# Side-chain replacements in a minibinder against a phage tail assembly protein

The target was a phage tail assembly protein from Brevundimonas.

Target sequence: MTKASDQAPATDTPNEAVPSTSSAEKPRSGVDKTGRPWALVTLDNPLERGGDKIVDVTVRKPKGGDLRGAKLTDLYSADVVAMSIVLPRITEPMIHRQEFMDMDGEDIAQLAGEVINFLLTKSQRREASLAE

Starting binder sequence: QDFDELVKRNPRVRFAVRLLFRLLDQGANFFKDGNKLAIKILKNILARNGIDFSDEEVAEIIEYAKEEFERKQQ

Predicted structure:
């Protein structure tokens, strides 16, 4: 009569491919198309700028020209004046110097911390992580 | 006294203390009188290095590192 035994272990294929749905959450740091490292800062107190509200600021790793006019020792010390010279050159959207000088301390600390993190060399961080 | 033991047995605390020593060696003065942002700045730096401490833990780390760094300078 009949044998019904076409039980191949089908290896695939639901009719419907499940697309990868993730736009993975946006990264909070990375390297841009030109190879320049960056870090995203979400301000605790958004900047108000003529009807616009700036919440997220990208900080780029400083290059030598970005540091012009600021001493490295002042930057390592989170000196607000030194940071106010450098940050406008490396933020997107650009944070104006007066806006930075008027920020709450929490947001100043976030931005200055990112600058200092970029200035730490790989060997300085690795040396600090050595337990010996 | 308890903190010295915590530094010995907790790698994350040890990392933070050593990082602060390196910043101090570079001339950083987070801890100078009047820098009210020191806890917040260090907390941000540590977070980017994968370390999440409370404000109180960061404050204790700062005080420990300042004292030890000054002791070593003498």
């Amino acid at each position: 009569m009949t044998k019904a035994s076409d039980q191949a272990p089908a290896t695939d294929t639901p009719n419907e491919a499940v697309p990868s749905t993730s736009s993975a959450e946006k990264p909070r740091s990375g390297v841009d198309k030109t190879g320049r490292p960056w870090a995203l800062v979400t301000l605790d107190n958004p900047l108000e700028r003529g009807g616009d509200k700036i919440v997220d600021v990208t900080v780029r790793k400083p290059k030598g020209g970005d540091l012009r006019g600021a001493k490295l020792t002042d930057l390592y010390s989170a000196d607000v004046v030194a940071m106010s010279i450098v940050l406008p050159r490396i933020t997107e959207p650009m944070i104006h110097r007066q806006e930075f000088m008027d920020m709450d301390g929490e947001d100043i600390a976030q931005l200055a911390g990112e600058v200092i993190n970029f200035l730490l060399t790989k060997s300085q961080r690795r040396e600090a992580s050595l337990a010996e | 006294q308890d903190f010295d033991e915590l530094v010995k047995r907790n790698p994350r605390v040890r990392f933070a203390v050593r990082l602060l020593f390196r910043l101090l060696d570079q001339g950083a003065n987070f801890f100078k009188d009047g820098n009210k942002l020191a806890i917040k700045i260090l907390k941000n730096i540590l977070a980017r290095n994968g370390i999440d401490f409370s404000d109180e833990e960061v404050a204790e780390i700062i005080e420990y590192a300042k004292e030890e760094f000054e002791r070593k300078q003498q």

All structures and binding effects described here were computed, and none were measured.

1. Replacing R with V at position 22, in the binder's second helix, was predicted to be advantageous. Arginine had formed a salt bridge with target E127, whereas valine lay against target Q124 and E127. A compact side chain may have fitted this target helix better than a long, flexible one. The variant became the template, the best design so far and the basis for further replacements.

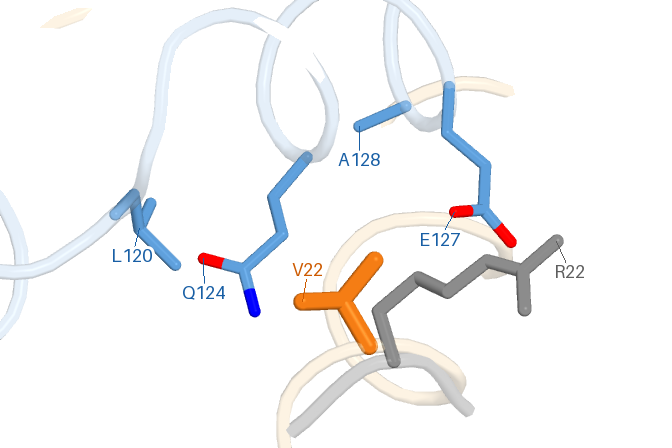
R to V at position 22 beside target Q124 and E127, with the old side chain gray, the new one orange and target residues blue. The close-ups each come from a single predicted structure, whose polar contacts are dashed; some don't hold up in repeat predictions, and the text doesn't count them.

2. In the third helix, I to Y at position 45 was predicted to be severely damaging, and the template was kept. Isoleucine had covered target G113 and I116. Tyrosine instead met target L120 and hydrogen-bonded to N117, while binder L19, V22 and L37 lost contacts. The ring was probably too large for the close approach that the target's glycine allowed.

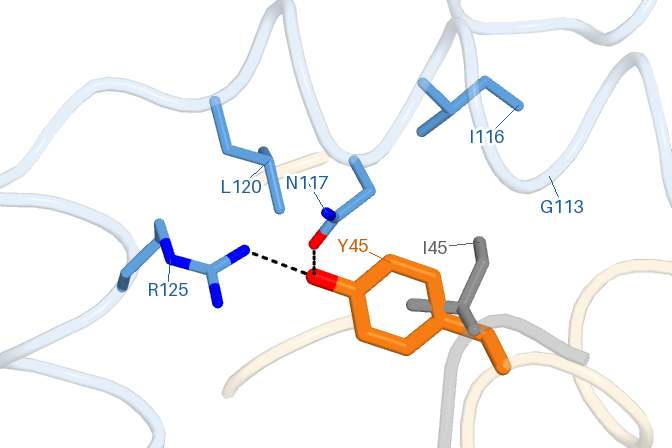
I to Y at position 45, with target G113, I116, N117 and L120.

3. The variant combining L to G at position 19 with G to K at position 27 was set aside, its predicted effect strongly damaging. Glycine gave up leucine's hydrophobic contact with target L120 and may also have loosened the second helix. In the following loop, lysine only grazed target S77, as glycine had. The missing leucine offered the readier explanation, although the replacements were not separated.

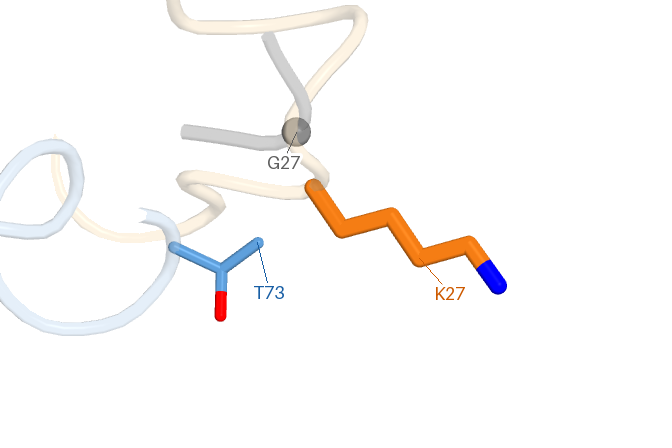
G to K at position 27, near target T73.

4. F to Y at position 30, in that loop, was predicted to be tolerated, with no clear change, so the template retained phenylalanine. The ring's contacts shifted from target S77 and A78 to Y76 and S77. The added hydroxyl apparently found nothing useful to do.

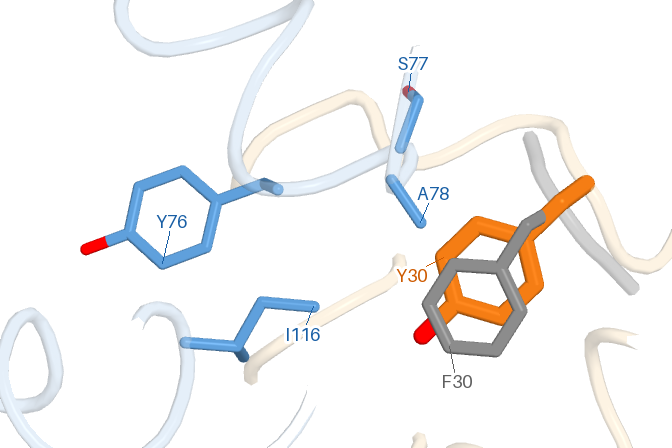
F to Y at position 30, with target Y76, S77 and A78.

5. Together, G to P at position 27 and I to E at position 41 were predicted to be highly damaging and were dropped. No reliable bound arrangement emerged, leaving the new contacts unknown. Isoleucine in the third helix had rested on target A109, where burying a charge could be costly. Proline might also have distorted the loop near target S77.

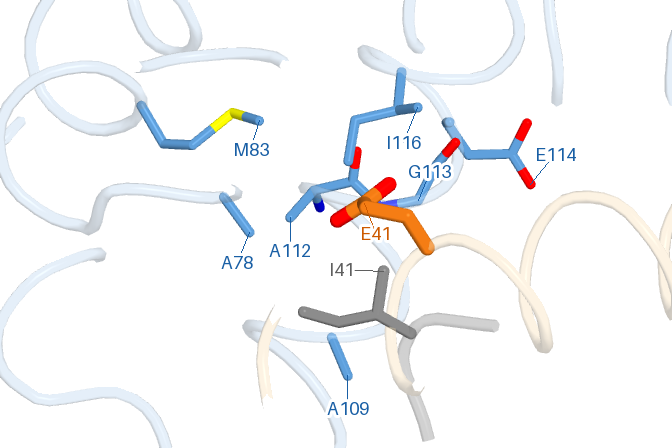
I to E at position 41, overlaid on the template's pose near target A109, A112 and G113.

6. The prediction for L to M at position 19 with L to Y at position 37 was essentially neutral. Methionine preserved the contact with target L120 and reached A128, while tyrosine, in the third helix, kept target G105 and added E106. Binder K40 also gained a salt bridge with target D44. The broader contact brought no evident benefit, and the template stood.

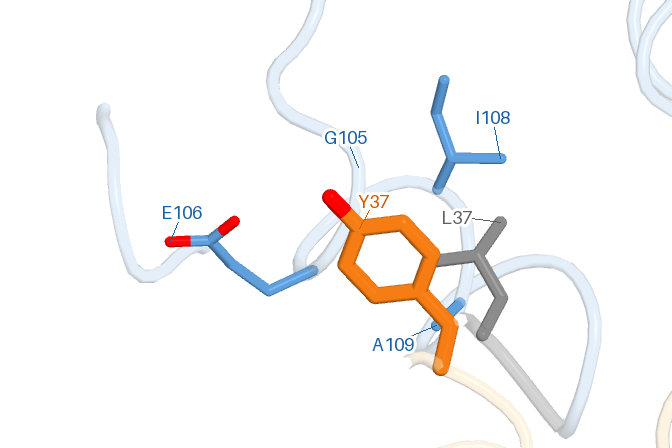
L to Y at position 37, with target G105, E106 and A109.

7. Pairing Q to E at position 26 with N to Y at position 44 was predicted to be advantageous. At the end of the second helix, glutamate stayed against target Y76, adding a backbone hydrogen bond with T73 and a hydrogen bond to Q124. In the third helix, tyrosine kept asparagine's contact with target Q110 and hydrogen bond to E114, and also lay across G113 and E114. Either gain might have outweighed binder R48's lost hydrogen bonds to the backbone of target R28 and L40. Both replacements entered the template.

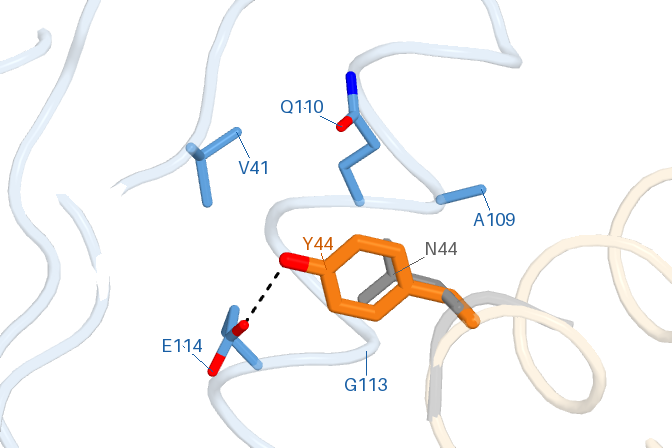
N to Y at position 44, with target Q110, G113 and E114.

8. When L to M at position 19 accompanied R to Y at position 48, the predicted effect was severely damaging, and neither was kept. Methionine again touched target L120 and A128. Tyrosine, in the third helix, exchanged arginine's salt bridge with target E114 for contact with N117. Since methionine had been tolerated in variant 6, the lost charge pair was the likelier cause.

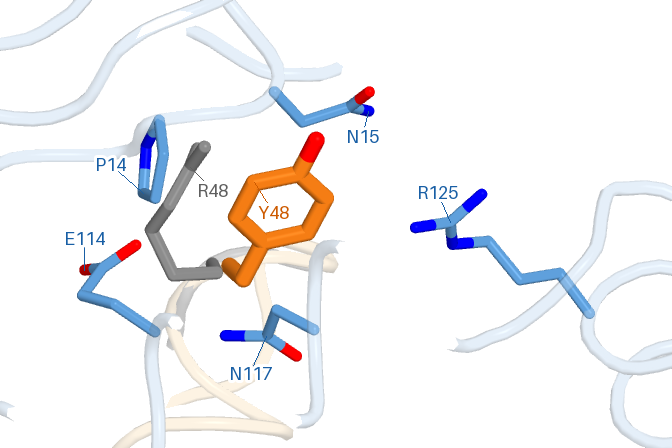
R to Y at position 48 near target E114 and N117, with the old binder overlaid on the new pose.

9. L to Y at position 23 with F to Q at position 30 was predicted to be very damaging, leaving the template unchanged. Tyrosine, in the second helix, pressed against target Y76, I116 and L120, which leucine had only brushed. Glutamine kept target S77 but lost A78. Crowding of the hydrophobic patch or a more polar loop could have been responsible.

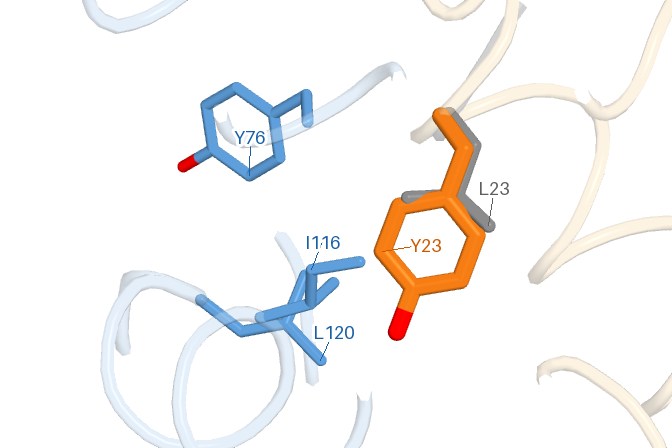
L to Y at position 23, with target Y76, I116 and L120.

10. A strongly damaging effect was predicted for L to P at position 23 with K to V at position 40, and both were discarded. Proline touched target Y76, and valine in the third helix met target A109 where lysine had met E106. Binder V22 lost target E127, and binder G27 lost its backbone hydrogen bond to target S77. Proline, which lacks an amide hydrogen, plausibly disturbed the second helix and adjoining loop.

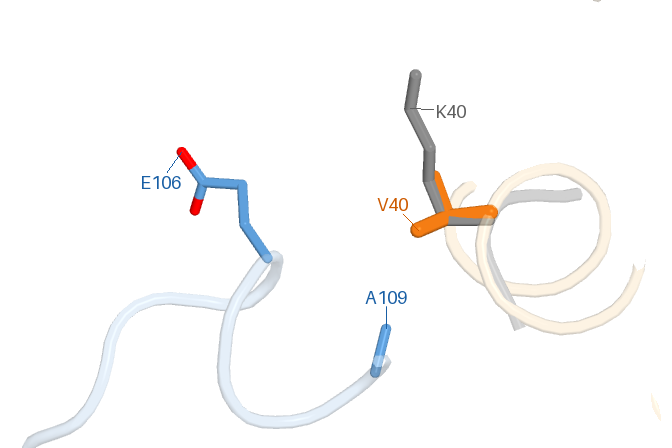
K to V at position 40, with target E106 and A109.

11. F to I at position 30 and E to K at position 67 were jointly predicted to be advantageous and passed into the template. Isoleucine retained target S77 but gave up A78, while position 67, in the fourth helix, had no lasting target contact before or after. The contacts did not explain the gain, but suggested that losing target A78 was not enough to account for variant 9.

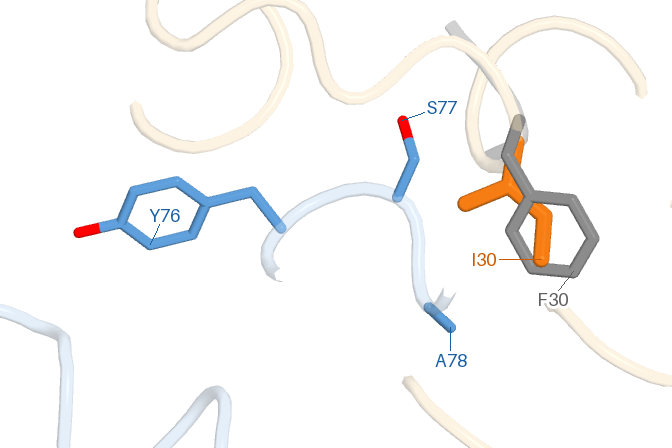
F to I at position 30, with target Y76, S77 and A78.

12. Combining R to N at position 18 with A to V at position 28 was predicted to be highly damaging, so the template stayed. From the second helix, arginine had touched target A128 and L130 and hydrogen-bonded to the latter's backbone; the shorter asparagine reached only A128. Valine, in the loop, added target S77 to alanine's contact with Y76. Lost reach or extra bulk in the loop could explain the result.

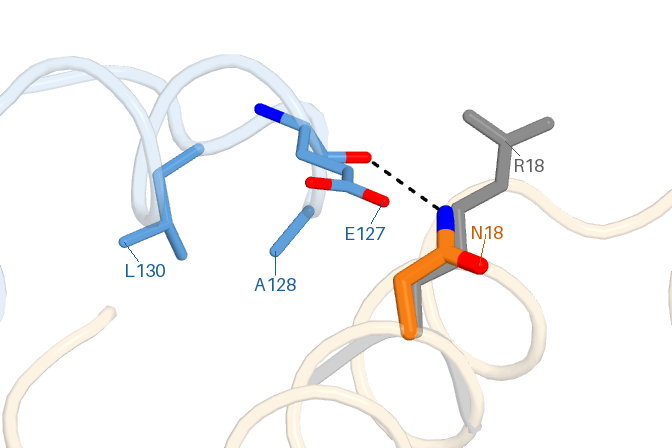
R to N at position 18, with target E127, A128 and L130.

13. This variant carried V to A at position 22, L to I at position 23, L to R at position 37 and N to E at position 49. The set was predicted to be damaging and was not adopted. Alanine lost target E127, and arginine left target A109 for glancing contact with A78, V80 and I108. Isoleucine added target I116, while glutamate, in the third helix, traded a hydrogen bond to target N117 for a salt bridge with R125. Lost packing may have outweighed these gains and a new salt bridge between binder K32 and target D79.

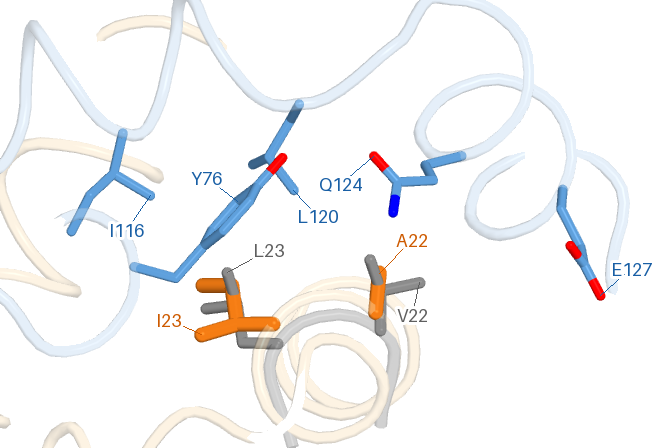
L to I at position 23 and V to A at position 22, with target Y76, I116, Q124 and E127.

14. L to R at position 37, now with K to F at position 40, was predicted to be severely damaging, and the template was retained. Phenylalanine spread over target E106, A109 and Q110, where lysine had merely skimmed A109. Arginine again surrendered leucine's contact with target A109. Its presence in successive damaging variants suggested that charge suited this largely nonpolar site poorly, though it was never tried alone.

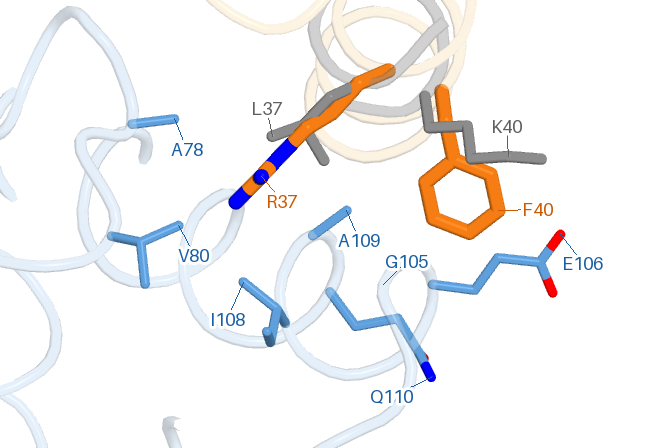
L to R at position 37 and K to F at position 40, with target V80, E106, A109 and Q110.

15. The loop replacements N to K at position 29 and N to T at position 35 were predicted to be advantageous and joined the template. Lysine preserved the backbone hydrogen bond to target S77, and neither residue at position 35 held a steady target contact. The contacts left the improvement unexplained.

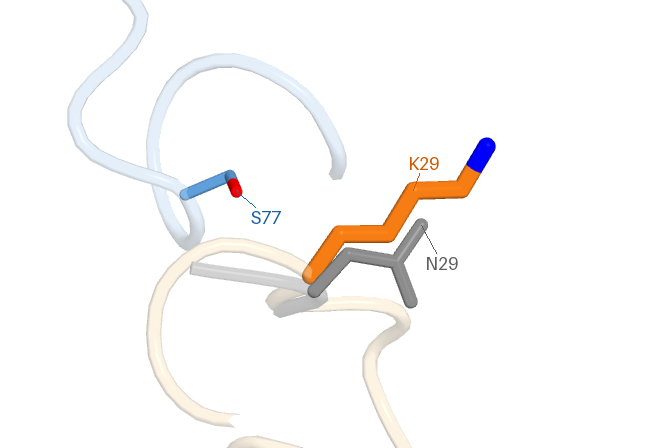
N to K at position 29, beside target S77.

16. An advantageous effect was predicted for R to D at position 12, D to R at position 25, E to S at position 63 and F to W at position 69, and all were carried forward. None of the old residues had steadily engaged the target. Of the new ones, only R25 in the second helix did, forming a salt bridge with target E127; meanwhile binder R14 lost a hydrogen bond to the backbone of target A131. The new charge pair was a plausible contributor, but its effect was not isolated.

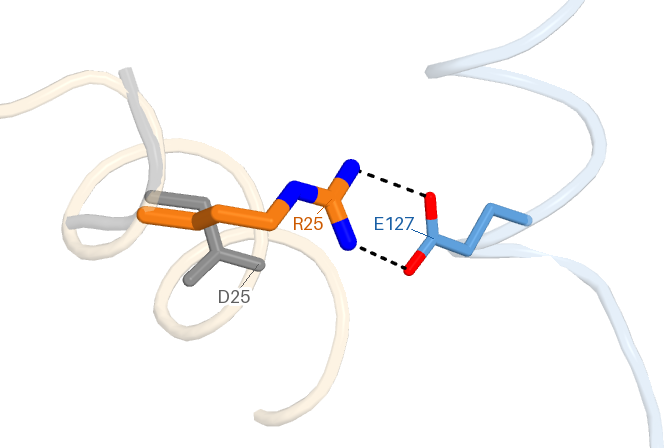
D to R at position 25, beside target E127.

17. I to V at position 51, in a loop, and K to R at position 72, in the fourth helix, were predicted to be tolerated without appreciable change. Both were conservative replacements at positions with no persistent target contact before or after. The template remained as it was.

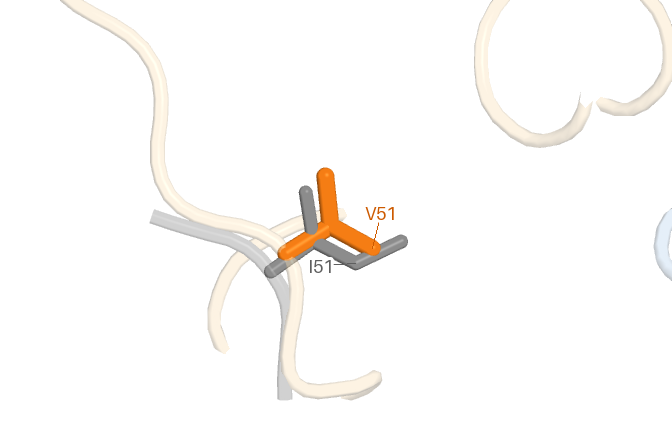
I to V at position 51, with no target residue near enough to be drawn.

18. R to P at position 18, L to F at position 23, G to Y at position 27 and Y to Q at position 44 were together predicted to be severely damaging and were rejected. The binder could not be placed reliably on the target. Proline may have broken the second helix while removing arginine's hydrogen bonds to the backbone of target L130 and E132. Added bulk near target Y76 and S77, or loss of the ring over G113, could also have contributed.

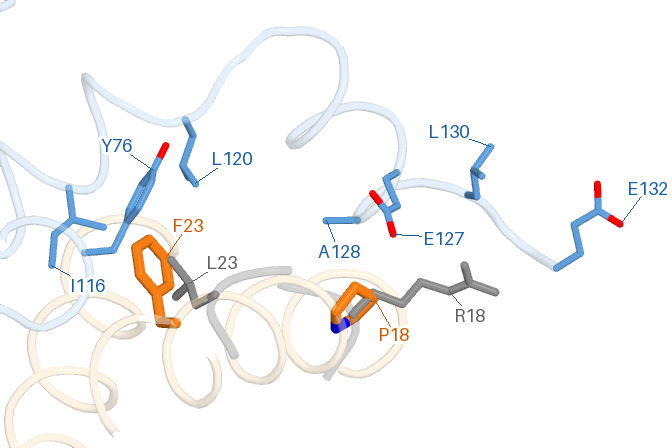
R to P at position 18 and L to F at position 23, overlaid on the template's pose near target Y76, L120, A128 and L130.

Variant 16 was the best design overall, and its accumulated replacements were predicted to be highly advantageous relative to the start.

Final binder sequence: QDFDELVKRNPDVRFAVRLLFVLLREGAKIFKDGTKLAIKILKYILARNGIDFSDEEVAEIISYAKKEWERKQQ

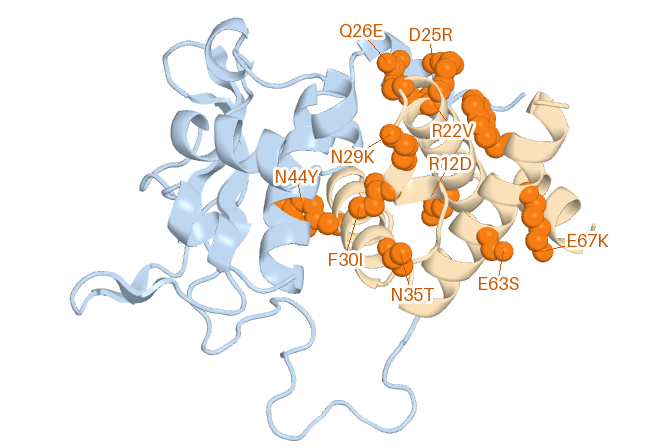
The final complex, with the target pale blue, the binder pale orange and side chains that differ from the start as orange spheres.

The predictions favored an interface carried by the binder's second and third helices and the loop between them. In the second helix, they favored long, basic R18 reaching the backbone of target L130 and E132, leucine or methionine at position 19 against target L120, compact V22 against target Q124 and E127, and L23 against target Y76. Binder R25 and E26, each adopted alongside other replacements, supplied polar partners for target E127 and Q124. The loop held target S77 through backbone hydrogen bonds, with a small residue at position 28 and a hydrophobic one at position 30.

In the third helix, the favored pattern placed aliphatic L37, I41 and I45 over target A109, G113 and I116. Binder Y44 offered target E114 a ring and a hydrogen bond, binder R48 offered it a positive charge, and binder N49 hydrogen-bonded to target N117 and R125.

The predictions argued most directly against tyrosine at position 45. Combined replacements also cautioned against proline or glycine within the second helix, charge at position 37 or 41, aromatic bulk at position 23, and removing arginine from position 18 or 48. Additional contacts alone did not ensure better predicted binding.